A nanobody against the anti-sigma F factor antagonist

The binder covers a mostly helical face of the anti-sigma F factor antagonist from Thermoanaerobacterales bacterium, where hydrophobic side chains lie among small glycines and serines, with charged residues nearby. All structures and outcomes here are computed, so read every effect on binding as a prediction.

Target sequence: MDVVIIKLDHDMIKVNLKGEIDHHASLILREEIDNYIEKHRVKKILFNFKDVSFMDSSGVGMIIGRYKKLQNVGGKIGVVNLAPKIERIFQMSGLFSLISNFNDEKEAIDKL

Starting nanobody (VHH) sequence: QVQLVESGGGLVQAGGSLRLSCAASGSGFDIIIRGWYRQAPGKQRELVAVINYLGRTEYADSVEGRSTISSDNAKNTVYLQLSSLKPEDTAVYYCNALPGLRSDGDSFELYWGQGTQVTVSS

Modelled complex:
């Protein structure tokens, strides 16, 4: 699992995810993203799932944990490039009641 | 551990209404998301409605304007009101819940009920 964090705006980041989001990856993602949020006063996160082949319930938890953290500052989370199998995990867990699914990065920047 | 029990299903004629209930029990968690899903024979389980802990709701297009999800936090119960029922709404309806642990971990586990049958006759 590899992660690359890119600053898109003064309070918005894109998190490029690559590989499998299992329990171990979720712990790493939690720490790296939380550190970045604190250092850069992040309010908006766009997760890019283009290169994600697998996600389990720990990945759902990682996303919810970041949502709750950002809630204190009125922040928002969006996702792009969900494969159908991953999108079904979001649907079955009800995650789209908390976060937004965008068609592409441009839409996310405009609406997130 | 979380246990979910659905009730309120049954046989109803087309155009009728039903109210489904899902009571949650257990301790050590806060429920973040509650949902209603359904599965017709030979089909995949599909979303019907979701409500999160902030009161925001999402509905499937197939039940748009004909369903309402609501919660009663004092009773740990989520409701699904179905109206203007059609034969294609015939399915087993399942509730689920995504509790968050009160600890600071990111461990969330999705729980499902046993289901309640809704049958809509024409």
């Amino acid at each position: 699992m590899d992660v690359v964090i890119i600053k898109l705006d003064h309070d918005m980041i894109k998190v490029n995810l690559k590989g499998e989001i299992d329990h171990h990856a979720s712990l790493i993602l939690r720490e790296e993203i939380d550190n970045y949020i604190e250092k850069h006063r992040v309010k908006k996160i766009l997760f890019n799932f283009k290169d994600v082949s697998f996600m389990d319930s720990s990945g759902v938890g990682m996303i919810i944990g970041r949502y709750k953290k950002l809630q204190n500052v009125g922040g928002k989370i969006g996702v792009v490039n969900l494969a159908p199998k991953i999108e079904r995990i979001f649907q079955m867990s009800g995650l789209f009641s908390l976060i937004s699914n965008f068609n592409d990065e441009k839409e996310a920047i405009d609406k997130l | 551990q979380v246990q979910l029990v659905e009730s309120g299903g049954g046989l109803v004629q087309a155009g009728g209404s039903l109210r489904l209930s899902c009571a949650a029990s257990g301790s050590g968690f806060d429920i973040i998301i509650r949902g209603w899903y359904r599965q017709a024979p030979g089909k995949q389980r599909e979303l019907v409605a979701v409500i999160n802990y902030l009161g925001r709701t999402e509905y499937a297009d197939s039940v748009e304007g004909r369903s309402t999800i609501s919660s009663d936090n004092a009773k740990n119960t989520v409701y699904l009101q179905l109206s203007s029922l059609k034969p294609e709404d015939t399915a087993v309806y399942y509730c689920n819940a995504l509790p968050g642990l009160r600890s600071d971990g990111d461990s969330f586990e999705l729980y499902w009920g046993q289901g309640t049958q809704v049958t809509v006759s024409s």

Residues are numbered sequentially along each chain, not by an antibody scheme. Each round makes substitutions in the binder and compares the variant with the reference, the best design up to that point.

Round 1. What happens when L54I and R56T are made together in CDR2?

Result: The variant ranks far lower. Binder Leu54 only grazes target Tyr67 and Gln71, while binder Arg56 rests on target Ser97. After the change the pose shifts: Ile54 meets target Lys76 and Thr56 has no steady partner. Some new contacts form, but binder Ile33 leaves target Leu98 and binder Tyr37 loses its hydrogen bond to the target Met92 backbone. Neither substitution can be blamed alone, and the starting design remains the reference.

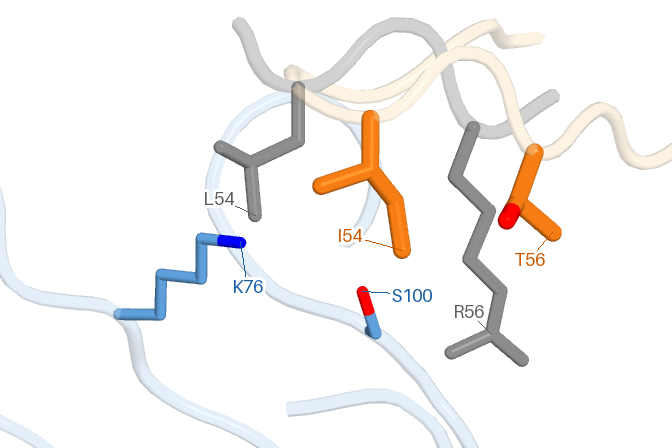
L54I and R56T with target Lys76 and Ser100, the old binder laid onto the new pose; in the close-ups, old side chains are gray, new ones orange and target residues blue. Only one of the repeated predictions is pictured each time, with dashes for its possible hydrogen bonds; the text follows the consensus of the predictions, so the two can differ.

Round 2. How does L98M in CDR3 affect the design?

Result: The modelled interaction gets much weaker. Leucine and methionine both lie against target Ile64. Elsewhere, binder Val50 loses target Gly94, while binder Arg45 and Glu58 pick up target Met92 and Phe96. Branched leucine may fit better than flexible methionine, but the contacts do not account for so large a drop.

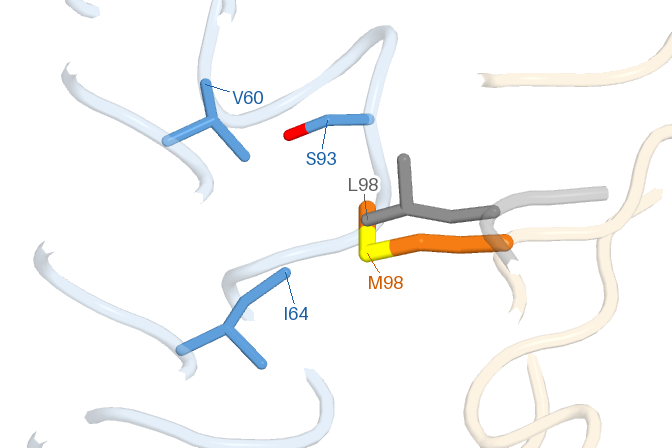
L98M beside target Val60, Ile64 and Ser93.

Round 3. What comes of pairing N52T in CDR2 with F108E in CDR3?

Result: The pair is far inferior by the score. In the reference, binder Asn52 hydrogen-bonds to the target Ser97 backbone, and binder Phe108 covers target Gly61 and Ile64. The variant cannot be placed reliably on the target. Threonine may not reach the backbone, and glutamate would bring charge onto a nonpolar patch, so either could be responsible.

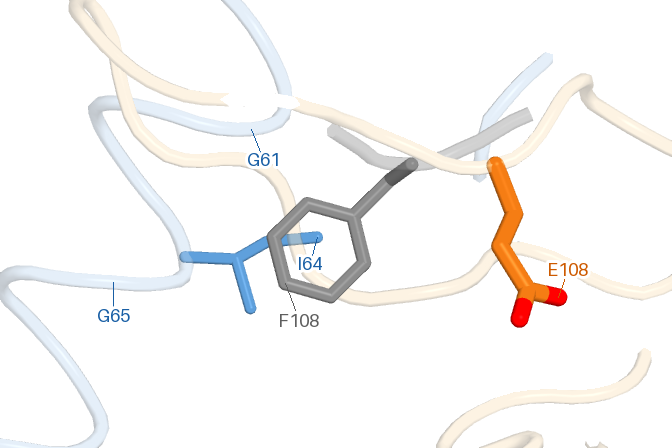
F108E with target Gly61, Ile64 and Gly65, the variant laid onto the earlier design's pose.

Round 4. How do I32S in CDR1 and R56E in CDR2 fare?

Result: Together they rank far lower. Binder Ile32 originally brushes target Ile64, Lys68 and Leu98, and binder Arg56 lies on target Ser97. The variant docks differently, with Ser32 on target Ser93 and Glu56 just reaching target Met92. Losing a hydrophobic side chain and reversing a charge could each disturb the pose.

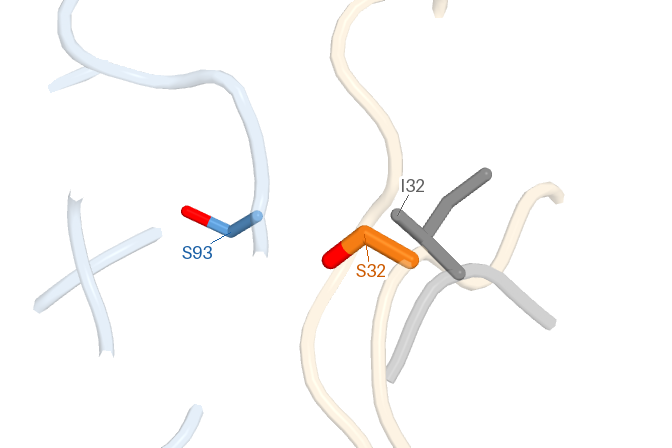
I32S with target Ser93, the old binder laid onto the new pose.

Round 5. What does N96R do at the base of CDR3?

Result: The modelled interaction gets weaker. Arginine keeps the hydrogen bond that asparagine makes to the target Met92 backbone. Binder Ile32 gains target Lys68, while binder Gln44 loses target Arg88. The bond alone is evidently not enough, and a compact, neutral donor may suit this spot better.

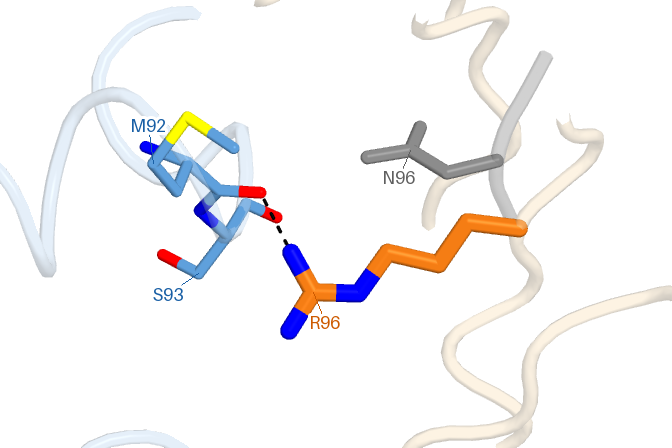
N96R beside target Met92 and Ser93.

Round 6. What follows from G105Q in CDR3?

Result: This variant ranks lower. Glycine and glutamine both make only glancing contact with target Arg30. Binder Leu101 gains target Gly61, but in CDR2, Val50, Asn52 and Tyr53 lose their packing against target Gly94, Ser97 and Leu98, respectively. The cost may be indirect, since the local contact does not explain it.

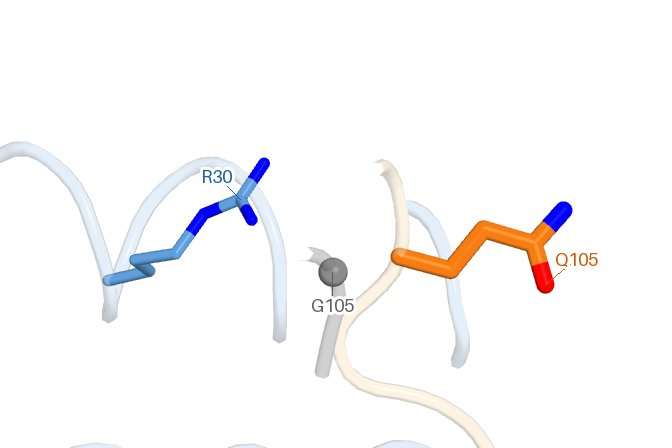
G105Q near target Arg30.

Round 7. How does the binder respond to L110M in CDR3?

Result: It is inferior by the score. Leucine sits against target Ser93, and methionine reaches target Met92 as well. Binder Arg45 and Glu58 also gain contacts, but binder Val50 and Tyr53 come away from target Gly94 and Leu98. The extra reach apparently does not make up for looser CDR2 packing.

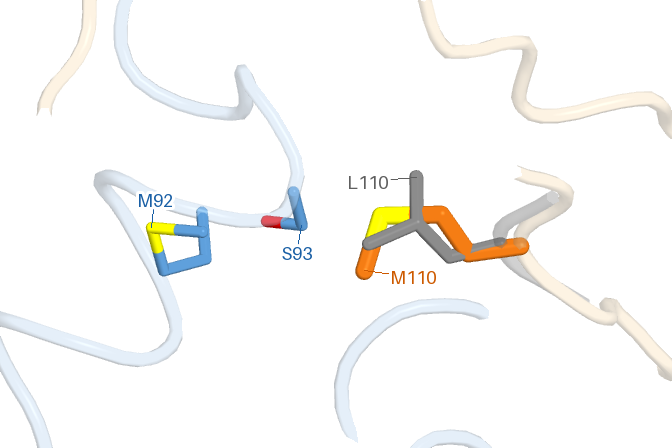
L110M beside target Met92 and Ser93.

Round 8. What is the effect of I32P in CDR1 with V50L in CDR2?

Result: The design ranks far lower, and no dependable pose emerges. Binder Ile32 has only light contacts in the reference, whereas binder Val50 sits directly on target Gly94. Glycine allows a close approach that a longer leucine might obstruct. Proline could equally distort CDR1.

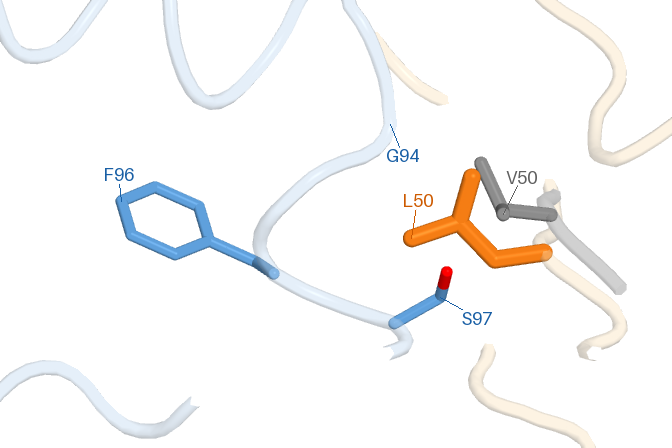
V50L with target Gly94, Phe96 and Ser97.

Round 9. Where do I33D in CDR1 and F108W in CDR3 leave the design?

Result: They leave it far inferior by the score, with its placement uncertain. Binder Ile33 normally covers target Gly94 and Leu98, a poor setting for a charged aspartate. Tryptophan adds bulk where binder Phe108 already meets target Gly61 and Ile64. The two effects cannot be separated.

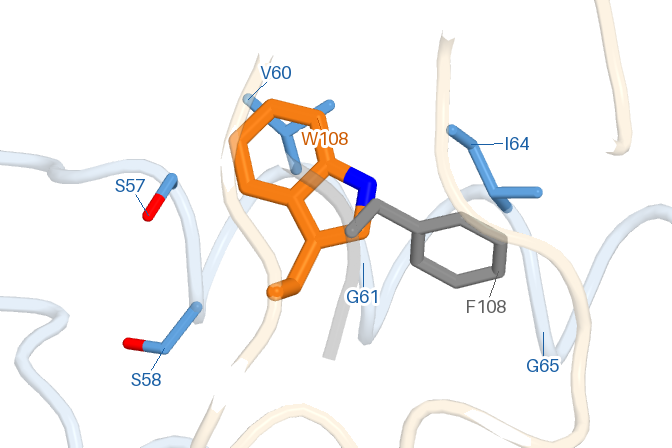
F108W with target Ser57, Ser58, Val60, Gly61, Ile64 and Gly65.

Round 10. What does E58I change in CDR2?

Result: The modelled interaction gets stronger. Glutamate lies against target Ser97 without a salt bridge. Isoleucine keeps that contact and adds target Phe96. An uncharged, hydrophobic side chain is probably a better neighbor for the aromatic ring. E58I is carried forward in the new reference.

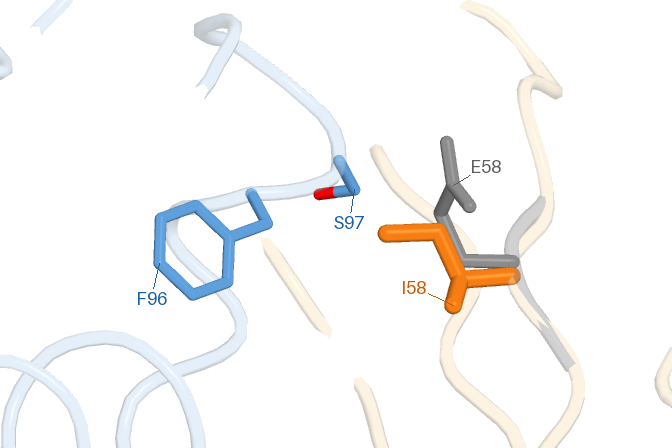
E58I beside target Phe96 and Ser97.

Round 11. What happens with G105P in CDR3?

Result: The ranking is essentially unchanged. Neither glycine nor proline holds a steady contact with the target. Since rigid proline is tolerated, the earlier loss with glutamine is unlikely to reflect a strict need for glycine. The reference keeps Gly105.

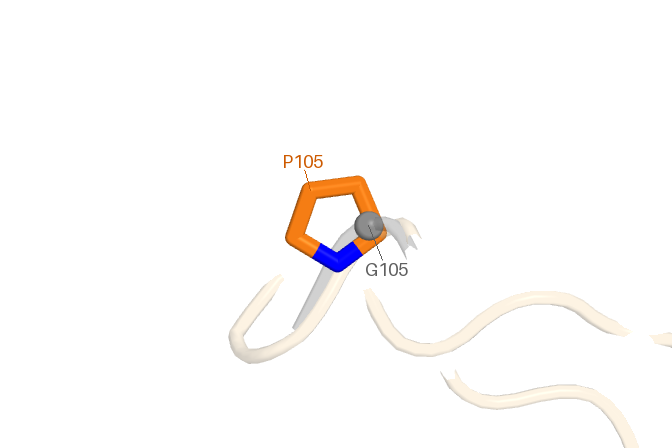
G105P, with no target residue close enough to be drawn.

Round 12. How does the design do with I33Y in CDR1 and V50Y in CDR2?

Result: It ranks far lower. Binder Ile33 and Val50 both rest on target Gly94, and Ile33 also touches target Leu98. With tyrosines in their place, the modelled complex is unreliable. Two large rings probably crowd this close approach, though one might be enough to do so.

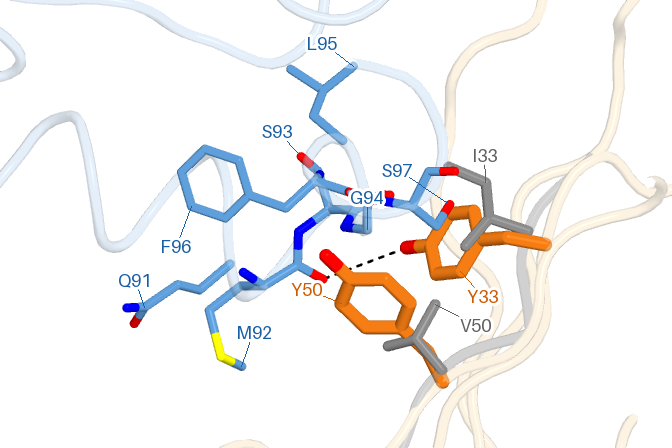
I33Y and V50Y with the target stretch from Gln91 to Ser97.

Round 13. What do the adjacent CDR2 substitutions Y53L and L54I do?

Result: The modelled interaction becomes much weaker. Binder Tyr53 lies against target Tyr67 and Leu98, but Leu53 merely skims target Tyr67 and Ser97. Binder position 54 trades light contacts with target Tyr67 and Gln71 for one with target Ser100. The pose shifts, and although binder Leu101 gains target Ile64, the salt bridge from binder Asp106 to target Arg66 breaks. Loss of the ring may matter, but L54I also accompanied the shift in round 1.

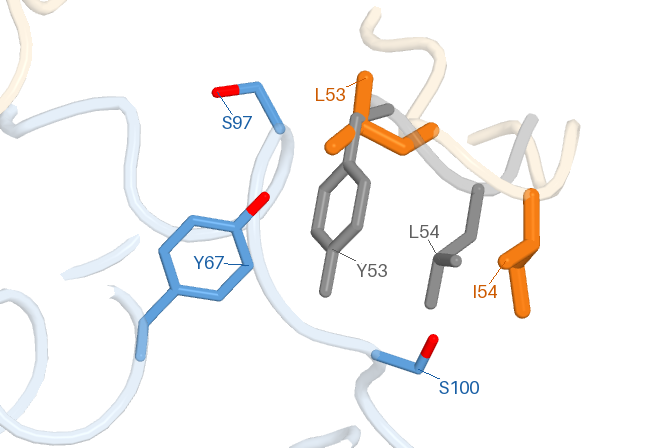
Y53L and L54I with target Tyr67, Ser97 and Ser100, the old binder laid onto the new pose.

Round 14. What is the outcome of L110T in CDR3?

Result: The variant is far inferior by the score. Leucine reaches target Ser93, whereas the shorter, more polar threonine makes no lasting contact. Binder Asp106 also loses its salt bridge to target Arg66. Taken with round 7, this suggests that leucine's shape matters as well as its reach.

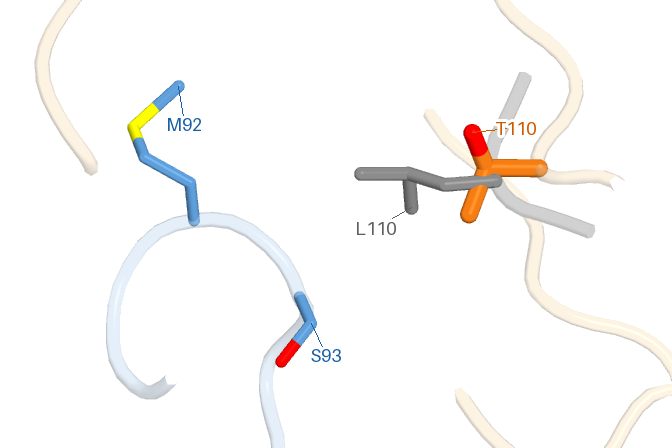
L110T near target Met92 and Ser93.

Round 15. What results from Y53F in CDR2 together with F108V in CDR3?

Result: The variant ranks higher. Binder Phe53 keeps target Tyr67 and Leu98 without the hydroxyl. Binder Val108 retains target Gly61 and Ile64, adds target Val60, and forms a backbone-to-backbone hydrogen bond with target Ser57. Binder Leu101, Asp104 and Ser107 gain target Ile64, Arg30 and Ser57, respectively. Binder Asp106 gives up target Arg66, which now pairs with Asp104. The smaller valine may let CDR3 settle closer, but neither substitution is tested alone. Both join E58I in the new reference.

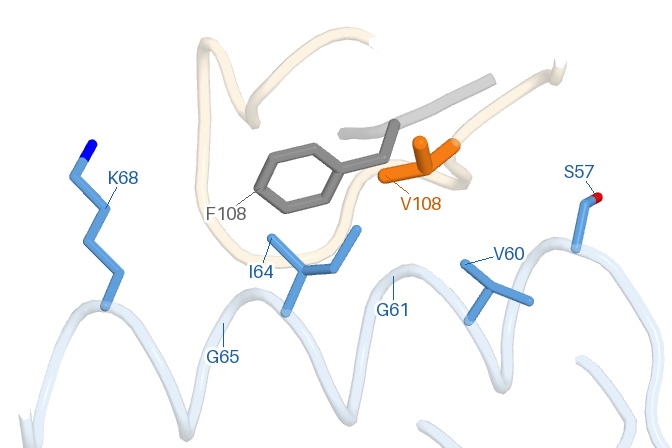
F108V with target Ser57, Val60, Gly61, Ile64, Gly65 and Lys68.

Round 16. How do F53H in CDR2 and D104W in CDR3 compare with the reference?

Result: They rank far lower, and the binder has no convincing pose. Histidine is more polar than the phenylalanine that lies against target Tyr67 and Leu98. Binder Asp104 touches target Arg30 and, despite the like charge of nearby target Asp34, forms a salt bridge with target Arg66. Tryptophan removes the possible repulsion but cannot make that bridge. Either change could explain the drop.

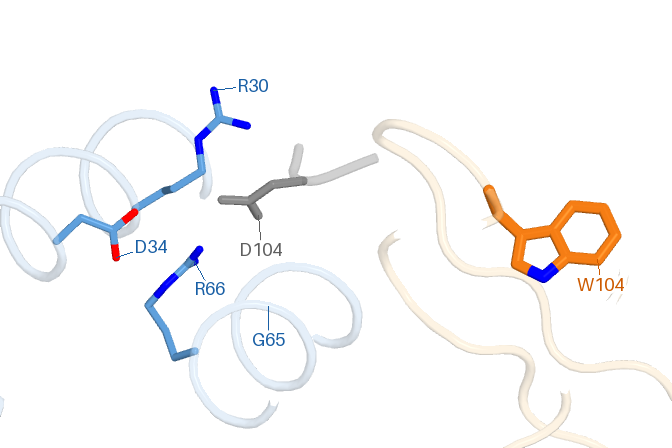
D104W with target Arg30, Asp34, Gly65 and Arg66, the variant laid onto the earlier design's pose.

Round 17. What does N96L do at the base of CDR3?

Result: The modelled interaction weakens. Leucine's side chain cannot replace asparagine's hydrogen bond to the target Met92 backbone, and it only grazes target Met92 and Ser93. Binder Tyr37 switches its hydrogen bond from target Met92 to Gly94, and binder Val108 loses target Ser57 and Ile64. With both arginine and leucine ranking lower, a small polar side chain seems preferred.

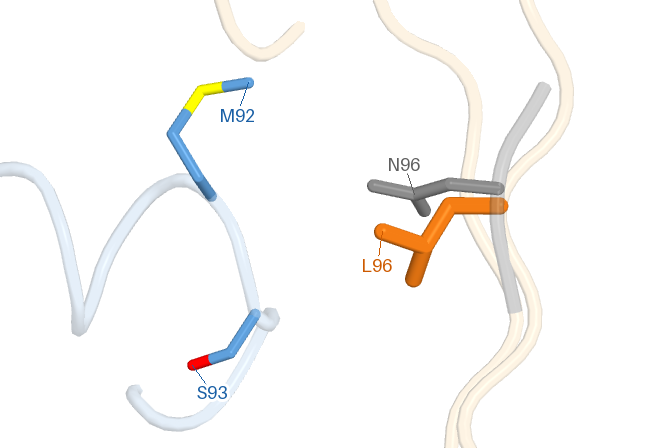
N96L beside target Met92 and Ser93.

Round 18. What comes of I33Y in CDR1 with L110K in CDR3?

Result: The combination is far inferior by the score and yields no trustworthy pose. In the reference, binder Ile33 nestles against target Gly94, Leu95 and Leu98, and binder Leu110 against target Met92 and Ser93. Tyrosine may be too bulky for the first site, and lysine's charge may be poorly accommodated at the second. The reference stays as it is.

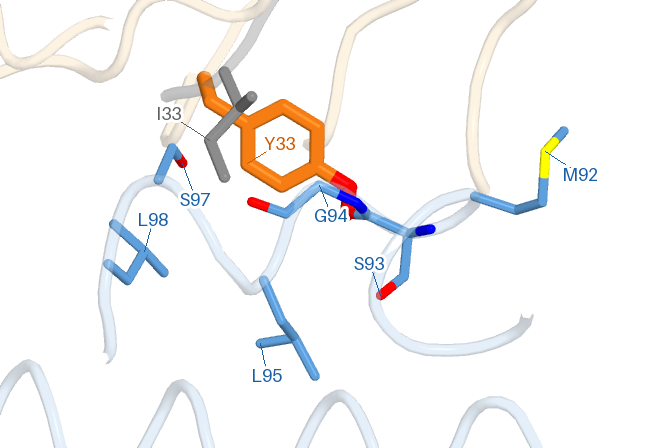
I33Y with target Met92, Ser93, Gly94, Leu95, Ser97 and Leu98.

The best design overall comes from round 15 and carries Y53F, E58I and F108V. It ranks far higher than the start, and its interface is predicted with confidence.

Final sequence: QVQLVESGGGLVQAGGSLRLSCAASGSGFDIIIRGWYRQAPGKQRELVAVINFLGRTIYADSVEGRSTISSDNAKNTVYLQLSSLKPEDTAVYYCNALPGLRSDGDSVELYWGQGTQVTVSS

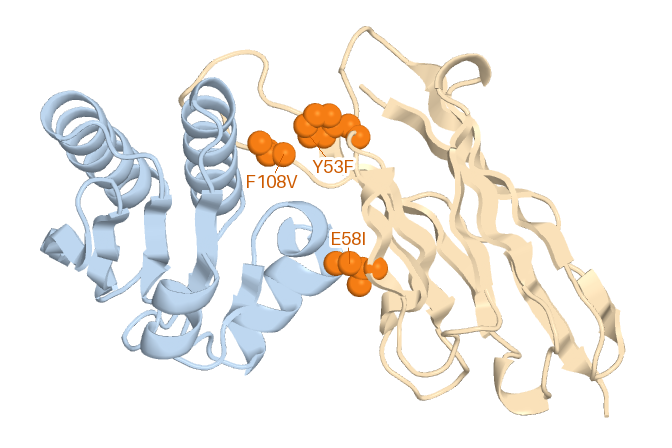
The whole final complex, with the target pale blue, the binder pale orange and the side chains that differ from the start shown as orange spheres.

What does this target want from a binder?

Along the target stretch from Gln91 to Leu98, the predictions favor close hydrophobic packing combined with hydrogen bonds to the backbone. Binder Ile33 and Val50 supply compact side chains over target Gly94, and binder Leu110 covers target Met92 and Ser93. Binder Tyr37, Asn52 and Asn96 provide the hydrogen bonds. The clearest single gain is a hydrophobic residue at binder position 58, next to target Phe96.

On the neighboring surface, the models favor leucine at binder position 98 against target Ile64. They also favor a ring at binder position 53 against target Tyr67 and Leu98, together with a small hydrophobic residue at binder position 108 over target Val60, Gly61 and Ile64. An acidic CDR3 residue pairs with target Arg66 in both the starting and final designs.

The predictions argue against replacing binder Leu98 or Leu110 with methionine, shortening Leu110, or exchanging Asn96 for a long charged or nonpolar residue. Extra bulk or charge over target Gly61 and Gly94 also looks unfavorable, as does altering binder Leu54 or Arg56, though that evidence comes only from paired substitutions.